The target is small ribosomal subunit protein bS6 from Clostridia.

Target sequence: MRQYELVFIVRTDLDEEATDALIEKVRGIAETNGAEIIKLEKWGKRRLAYEIKNSREGLYVIMNFKGDAAVAAELDRVLKITENILRHMIIREDEK

Starting antibody Fv: VH: QITLKESGPTLVKPTQTLTLTCTVSGFSLTKYNVHWIRQPPGKALEWLGVINYEDEKHYNAAFMSRLTITKDNSKNQVVLTMNNMDPVDTATYYCARSLTLSMVIRYWGQGTLVTVSS VL: DIQMTQSPSSLSASVGDRVTITCKASQDIDDSLAWYQQKPGKAPKLLIYDASNRHTGVPDRFSGSGYGTDFTFTISSLQPEDIATYFCQQAVSVPLTFGQGTKLEIK

Folding the sequences together gives this model.
């Protein structure tokens, strides 16, 4: 078990209900795969350094969790194919 | 331990092409962004470009016509190629890592001084 | 491109002094500003990100503030090991741009 930080960027043109549902979907994937959620919070809207999928801003969300490499791999796989997520990054705490 | 190390020639003649290799350790190039940044002696840092974890490249427009950044994920290497070198390109060249979603540079290589002269 | 202008360009202070360095952006950069320490012959070291957040392991005497175009970096009580050049970087848009630096010396 290792500690991870997931940061992901959500499109800013979703309403609050859709945004919260997406965030809970991500949390659910981690928990279903055996992760313990340490923290989950919105950082807020931030400008992107360059255009991503025709967007110049995004809503940053941070989730800290404890899990194994399999949880991190499944999150990475799902987030890559999730339409309303512009970018994501999963960091092991020992890499920070 | 996270490290980046620049390697390549330290002396280049005007008009020649510079090739520098950044070898990384402790992280995967499929997960993080790598930048090239230079510092002429006694001057401010200049950002050259970035190659991100999905192989997208963004270059500083001032260097774009003669600059190429490539990578080989399996070799843990990022390569800077800069054509038509001039004495004003004399600088310490750094490779550096940022997080995917932040352009703040968290880890720097030690740098390599490249002198361009006849 | 966004220009970053630091002042002062050099500063001499005594151990225990409060040191303040400013950085001005030519355009609004929100809070997307970082501060670095660079000692001679060494690569830069990150101190502050997002204008006010200390990077892990950075002593409490280092702090930053600001939003928009005007930013301040402070060393609350100067230590001998703080002799270095300090510079800011905007991280809001490419090309990333850096201040020209402030050289800090001990009297």
């Amino acid at each position: 078990m290792r500690q991870y930080e997931l940061v992901f960027i959500v499109r800013t043109d979703l309403d609050e209900e859709a945004t919260d549902a997406l965030i809970e979907k991500v949390r659910g994937i981690a928990e279903t795969n055996g992760a313990e959620i340490i923290k989950l919070e919105k950082w807020g809207k931030r400008r992107l350094a360059y255009e991503i999928k025709n967007s110049r801003e995004g809503l940053y969300v941070i989730m800290n969790f404890k899990g194994d490499a399999a949880v991190a791999a499944e999150l990475d796989r799902v987030l890559k194919i999730t339409e309303n997520i512009l970018r994501h990054m999963i960091i092991r705490e020992d890499e920070k | 331990q996270i490290t980046l190390k620049e390697s390549g020639p330290t002396l280049v003649k005007p008009t020649q092409t510079l090739t520098l290799t950044c070898t990384v350790s402790g992280f995967s190039l499929t997960k993080y962004n790598v930048h090239w940044i230079r510092q002429p002696p006694g001057k401010a840092l200049e950002w050259l470009g970035v190659i991100n974890y999905e192989d997208e490249k963004h270059y500083n427009a001032a260097f774009m016509s003669r600059l190429t950044i490539t990578k080989d994920n399996s070799k843990n290497q990022v390569v800077l190629t800069m054509n038509n070198m001039d004495p004003v390109d004399t600088a310490t060249y750094y490779c550096a890592r940022s997080l995917t979603l932040s352009m703040v540079i968290r880890y720097w290589g030690q740098g390599t001084l490249v002198t361009v002269s006849s | 491109d966004i220009q970053m202008t630091q002042s002062p360009s050099s500063l001499s202070a005594s151990v225990g002094d409060r040191v303040t360095i400013t950085c001005k952006a030519s355009q609004d950069i929100d809070d997307s500003l970082a501060w670095y320490q660079q000692k001679p012959g060494k690569a830069p070291k990150l101190l502050i990100y997002d204008a006010s957040n200390r990077h892990t392991g950075v002593p409490d005497r280092f702090s930053g503030s600001g939003y928009g175009t005007d930013f301040t970096f402070t060393i609350s009580s100067l230590q001998p090991e703080d002799i270095a050049t300090y510079f800011c970087q905007q991280a809001v848009s490419v090309p990333l741009t850096f201040g020209q630096g402030t050289k800090l010396e001990i009297k």

All structures and binding effects described here are predicted by computation, and none is measured in the laboratory.

The first mutant, light D28L in CDR-L1 (numbering each chain sequentially), is predicted to leave binding about the same. Light Asp28 hydrogen-bonds to target Arg47 through its backbone, so leucine can keep that bond. Elsewhere, heavy Tyr32 loses contact with target Ile91 and light Asp50 loses its salt bridge to target Arg46, at no evident net cost. The starting sequence remains the working design.

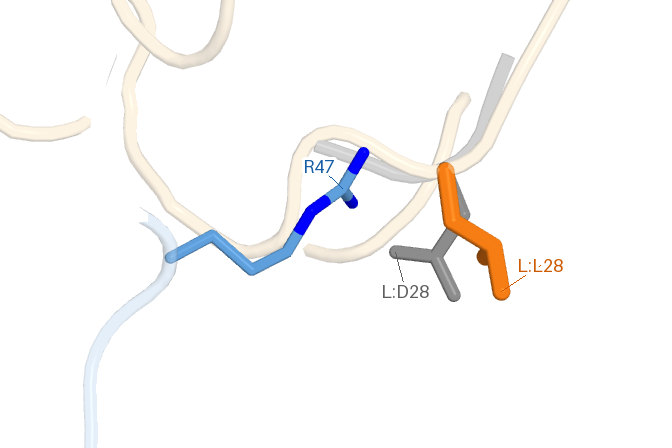
Light D28L beside target Arg47, with the old side chain in gray, the new one in orange and the target in blue. Each close-up shows one of several predicted models, with close polar atoms joined by dashes; a bond that most other predictions lack is treated as absent in the text.

Heavy Y107P, in CDR-H3, is predicted to bind far worse and is set aside. Heavy Tyr107 only grazes target Lys96, yet the mutant cannot be placed reliably on the target. So slight a contact hardly explains the loss. Proline restricts the backbone and lacks an amide hydrogen, so it may distort the base of the loop.

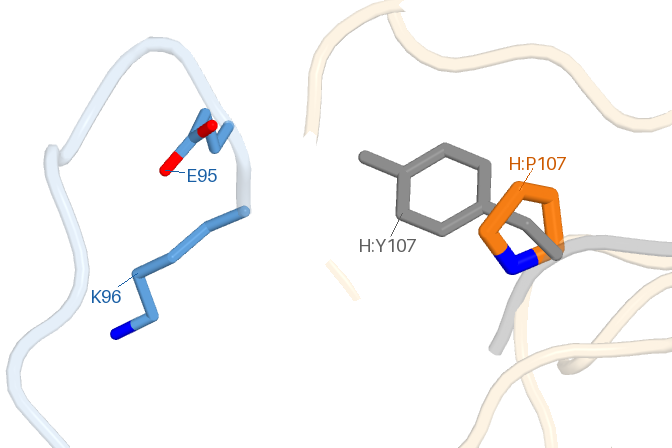
Heavy Y107P, overlaid on the earlier design's pose, near target Glu95 and Lys96.

For heavy H58T, in CDR-H2, the predicted effect is strongly negative. Heavy His58 rests against target Tyr50, whereas the threonine mutant has no dependable binding pose. A short, polar side chain is plausibly a poor partner for that aromatic ring. Histidine stays.

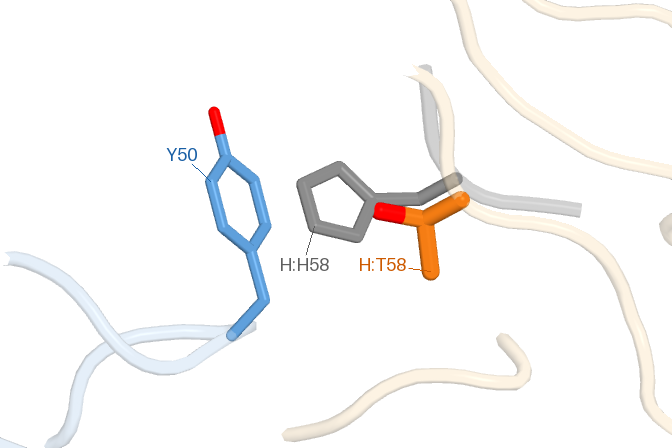
Heavy H58T next to target Tyr50.

Light S32Q, in CDR-L1, is expected to enhance affinity. Serine scarcely reaches target Arg46. The longer glutamine lies against that arginine, hydrogen-bonds to it and also bonds to the backbone of target Arg47. These additions apparently outweigh the loss of packing between heavy Leu101 and target Tyr60, and the mutant becomes the working design.

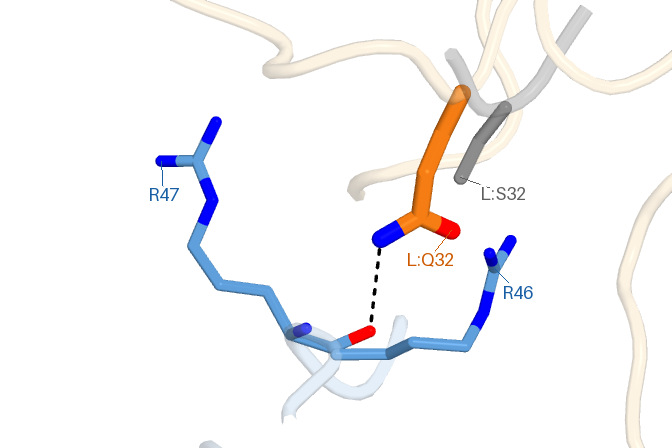
Light S32Q with target Arg46 and Arg47.

Heavy H58I has an essentially neutral predicted effect and is not adopted. Isoleucine sits against target Tyr50 as histidine does. It is branched like threonine but larger and nonpolar, which suggests that enough packing surface can substitute for a ring here.

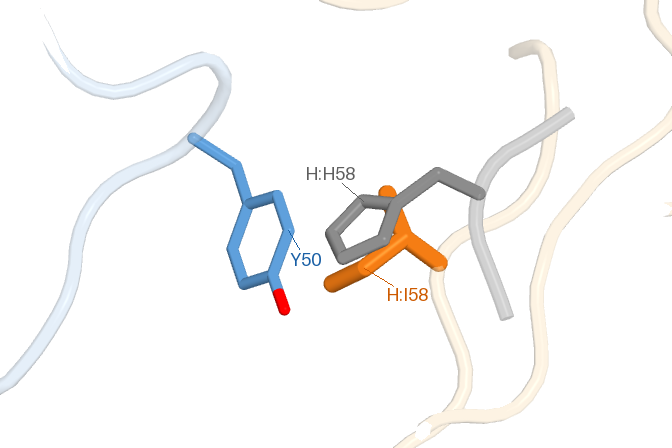
Heavy H58I beside target Tyr50.

Heavy M103R, in CDR-H3, is predicted to weaken binding sharply. Methionine packs against target Ala49, while arginine leaves the arrangement of the complex uncertain. An alanine methyl group offers nothing to compensate a partly buried charge, which may explain the result. The working design keeps methionine.

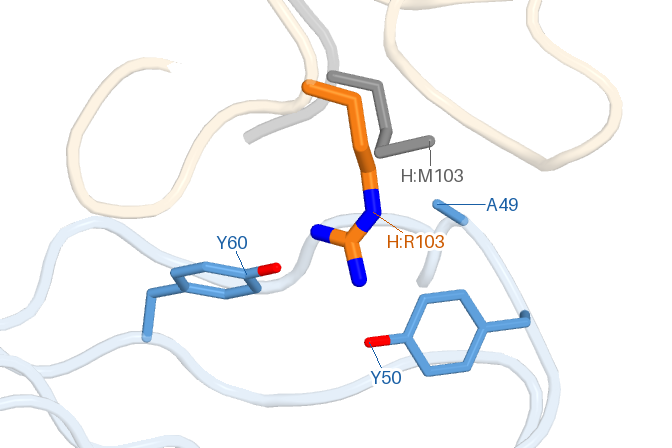
Heavy M103R among target Ala49, Tyr50 and Tyr60.

With heavy H58M, the antibody is predicted to bind worse, so histidine is retained. Methionine still contacts target Tyr50, but heavy Tyr53 in the same loop no longer packs against target Met89. That loss, or the cost of ordering a flexible side chain, could account for the decline.

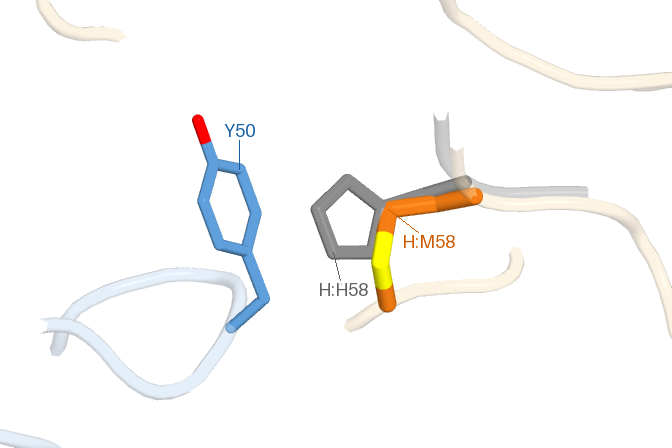
Heavy H58M alongside target Tyr50.

Heavy T100I, in CDR-H3, is predicted to strengthen binding. In the working design, threonine touches target Val7 and Ile91, while isoleucine touches target Met89 and Ile91. Replacing a hydroxyl with hydrocarbon probably suits this nonpolar face of the target's sheet. Heavy Lys31 also gains a hydrogen bond to the backbone of target Ile90. The mutation is carried forward with light S32Q.

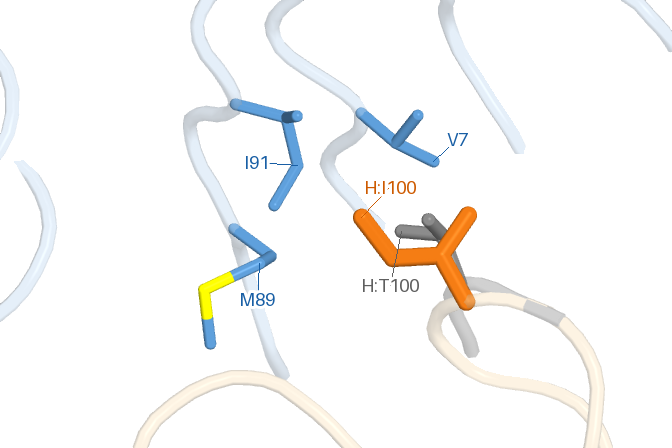
Heavy T100I with target Val7, Met89 and Ile91.

Heavy H58K is expected to reduce affinity greatly and is dropped. Lysine preserves the contact with target Tyr50, heavy Tyr53 gains a hydrogen bond to the backbone of target His88, and heavy Leu101 regains packing against target Tyr60. These contacts do not explain the outcome. One possibility is that a flexible, positively charged side chain is unwelcome near this arginine-rich target surface.

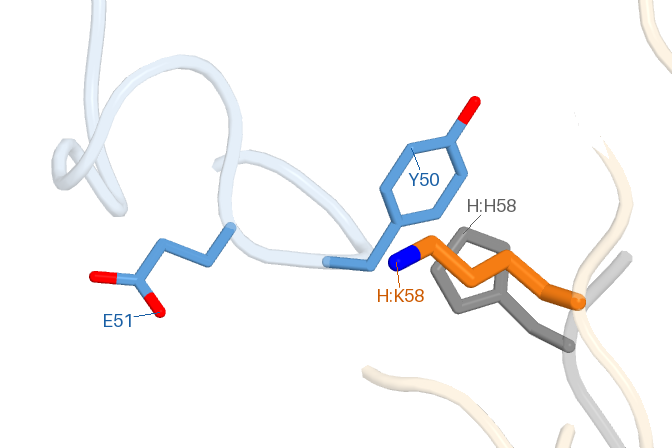
Heavy H58K near target Tyr50 and Glu51.

The predicted effect of light Q32D is strongly negative. Aspartate forms a salt bridge with target Arg46, but gives up glutamine's packing on that residue and its bond to the backbone of target Arg47. Among bonds to the target backbone elsewhere, heavy Lys31 loses its link to Ile90 and heavy Tyr53 gains one to His88. Reach and hydrogen-bond donation seem to matter more here than opposite charge, and glutamine stays.

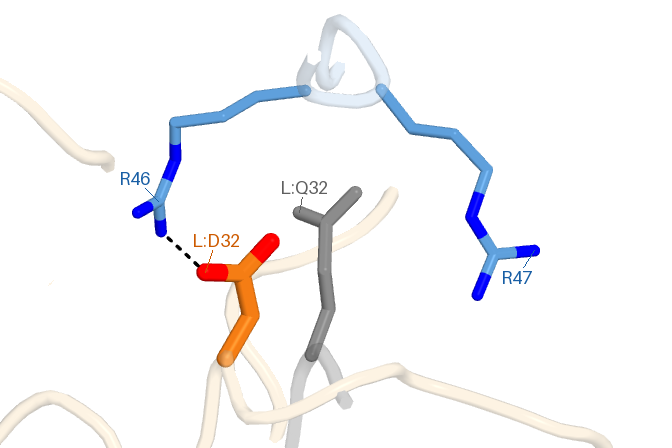
Light Q32D beside target Arg46 and Arg47.

Light D31H, in CDR-L1, leaves expected affinity about where it was. Aspartate makes only marginal contact with target Arg46 in the working design, whereas histidine hydrogen-bonds to it. The new bond may simply offset the loss of a longer-range charge attraction. The working design is unchanged.

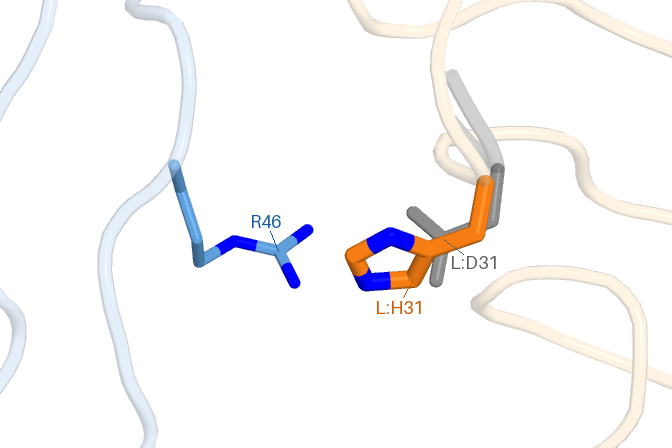
Light D31H next to target Arg46.

Light V92E, in CDR-L3, is predicted to bind much worse and is not kept. Valine leans against target Arg47, and with glutamate no reliable pose emerges. Although an acid looks like a natural partner for arginine, arginine also offers a hydrocarbon stem for packing, and this position probably needs a nonpolar contact.

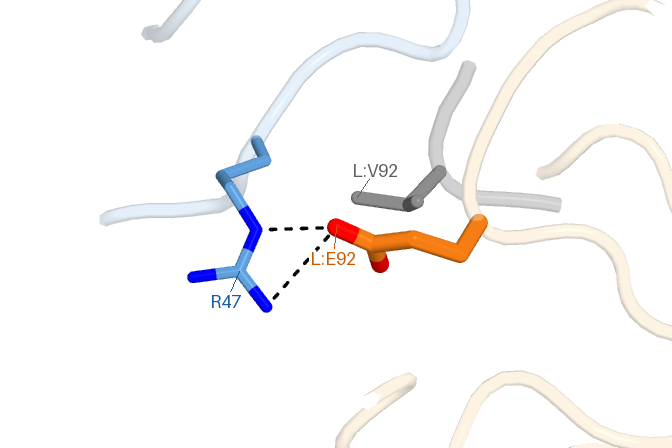
Light V92E alongside target Arg47.

Heavy Y53L, in CDR-H2, makes little difference to predicted binding. Tyrosine packs against target Arg87 and Met89, while leucine merely brushes them and target His88. The ring's contacts therefore seem to contribute little on balance. With no gain from the mutation, tyrosine remains.

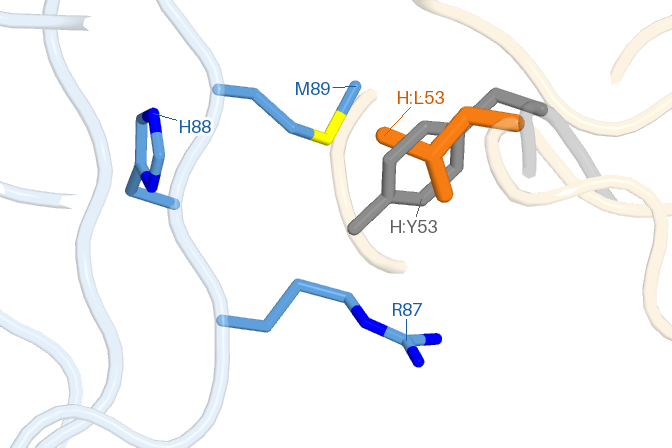
Heavy Y53L with target Arg87, His88 and Met89.

Heavy K31V, in CDR-H1, is predicted to weaken binding. Lysine lies along target Met89 and hydrogen-bonds to the backbone of target Ile90. Valine exchanges both interactions for a contact with target Ile91, apparently a poor trade for a long side chain with a polar tip. Lysine is retained.

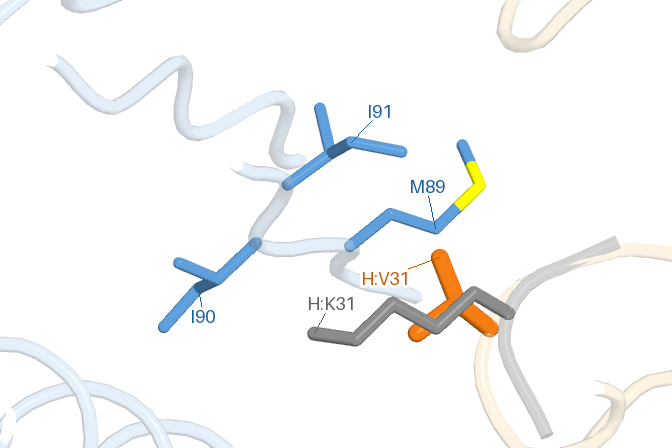
Heavy K31V near target Met89, Ile90 and Ile91.

Heavy N52D, in CDR-H2, is expected to enhance affinity greatly. Asparagine hardly engages target Tyr50 or Arg87, but aspartate hydrogen-bonds to the first and forms a salt bridge with the second. Nearby, heavy Tyr53 bonds to the backbone of target His88, and heavy Glu54 gains packing against target Arg87. Adding a charge with almost no change in shape seems to settle the loop around that arginine. This mutant becomes the working design.

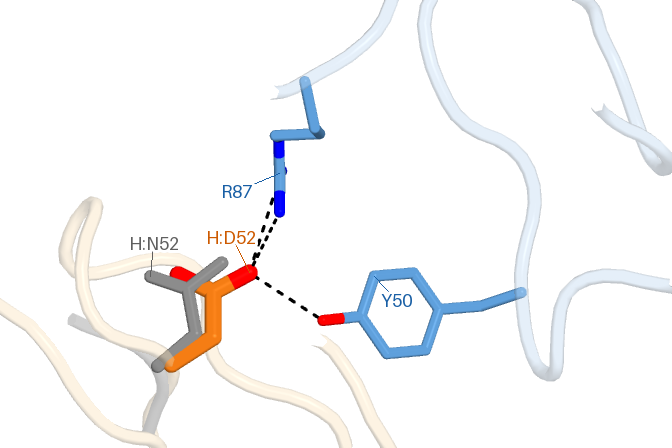
Heavy N52D with target Tyr50 and Arg87.

Heavy D52E is predicted to bind worse. Glutamate keeps both the hydrogen bond to target Tyr50 and the salt bridge to target Arg87, and even adds packing on the tyrosine. However, heavy Glu54 stops packing against target Arg87, and heavy Lys31 loses its bond to target Ile90. The extra methylene may shift the surrounding fit, and aspartate stays.

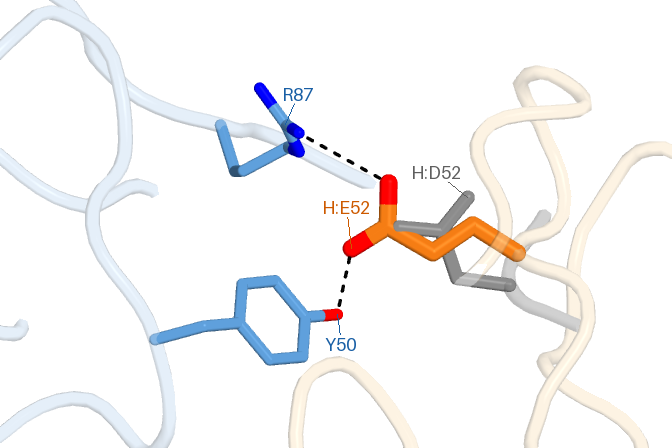
Heavy D52E beside target Tyr50 and Arg87.

The best design of the series combines light S32Q, heavy T100I and heavy N52D. It is predicted to bind far better than the start, and its interface is modelled with confidence.

Final sequence: VH: QITLKESGPTLVKPTQTLTLTCTVSGFSLTKYNVHWIRQPPGKALEWLGVIDYEDEKHYNAAFMSRLTITKDNSKNQVVLTMNNMDPVDTATYYCARSLILSMVIRYWGQGTLVTVSS VL: DIQMTQSPSSLSASVGDRVTITCKASQDIDDQLAWYQQKPGKAPKLLIYDASNRHTGVPDRFSGSGYGTDFTFTISSLQPEDIATYFCQQAVSVPLTFGQGTKLEIK

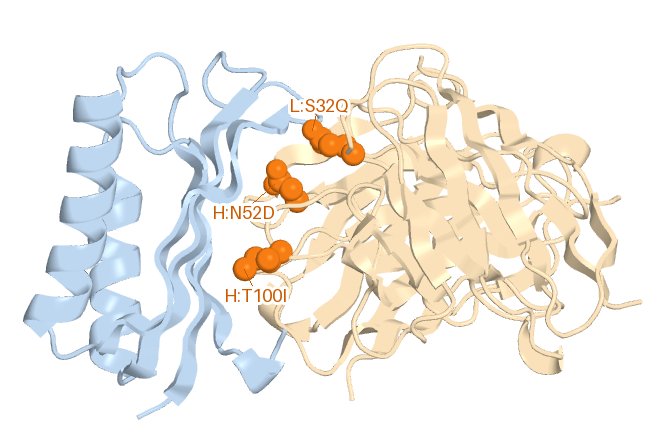
The whole final complex, with the target in pale blue, the antibody in pale orange and the side chains that differ from the start as orange spheres.

Against this target, the predictions favor a nonpolar CDR-H3 flanked by well-placed polar groups. Heavy Ile100 and Leu101 together cover the sheet surface formed by target Val7, Ile9, Met89 and Ile91, with the long heavy Lys31 reaching the backbone of target Ile90. Heavy Met103 and light Val94 cover target Ala49 and Tyr50. At heavy position 58, histidine or isoleucine suits that same tyrosine.

The target's arginines call for different partners. At target Arg87, the predictions favor an acidic cluster of heavy Asp52, Glu54 and Glu56, with the shorter acid preferred at position 52. At target Arg46 and Arg47, light Asp31 and Asp50 supply salt bridges to the former, but the favored residues at light positions 32 and 92 are neutral: glutamine for reach and hydrogen bonding, and valine for packing. Light positions 28 and 31 and heavy position 53 each tolerate the one substitution tried.

The predictions argue against aspartate at light 32, glutamate at light 92, arginine at heavy 103, proline at heavy 107, valine at heavy 31, and threonine, methionine or lysine at heavy 58. An added negative charge appears most useful where it meets an arginine without displacing good packing or hydrogen bonds.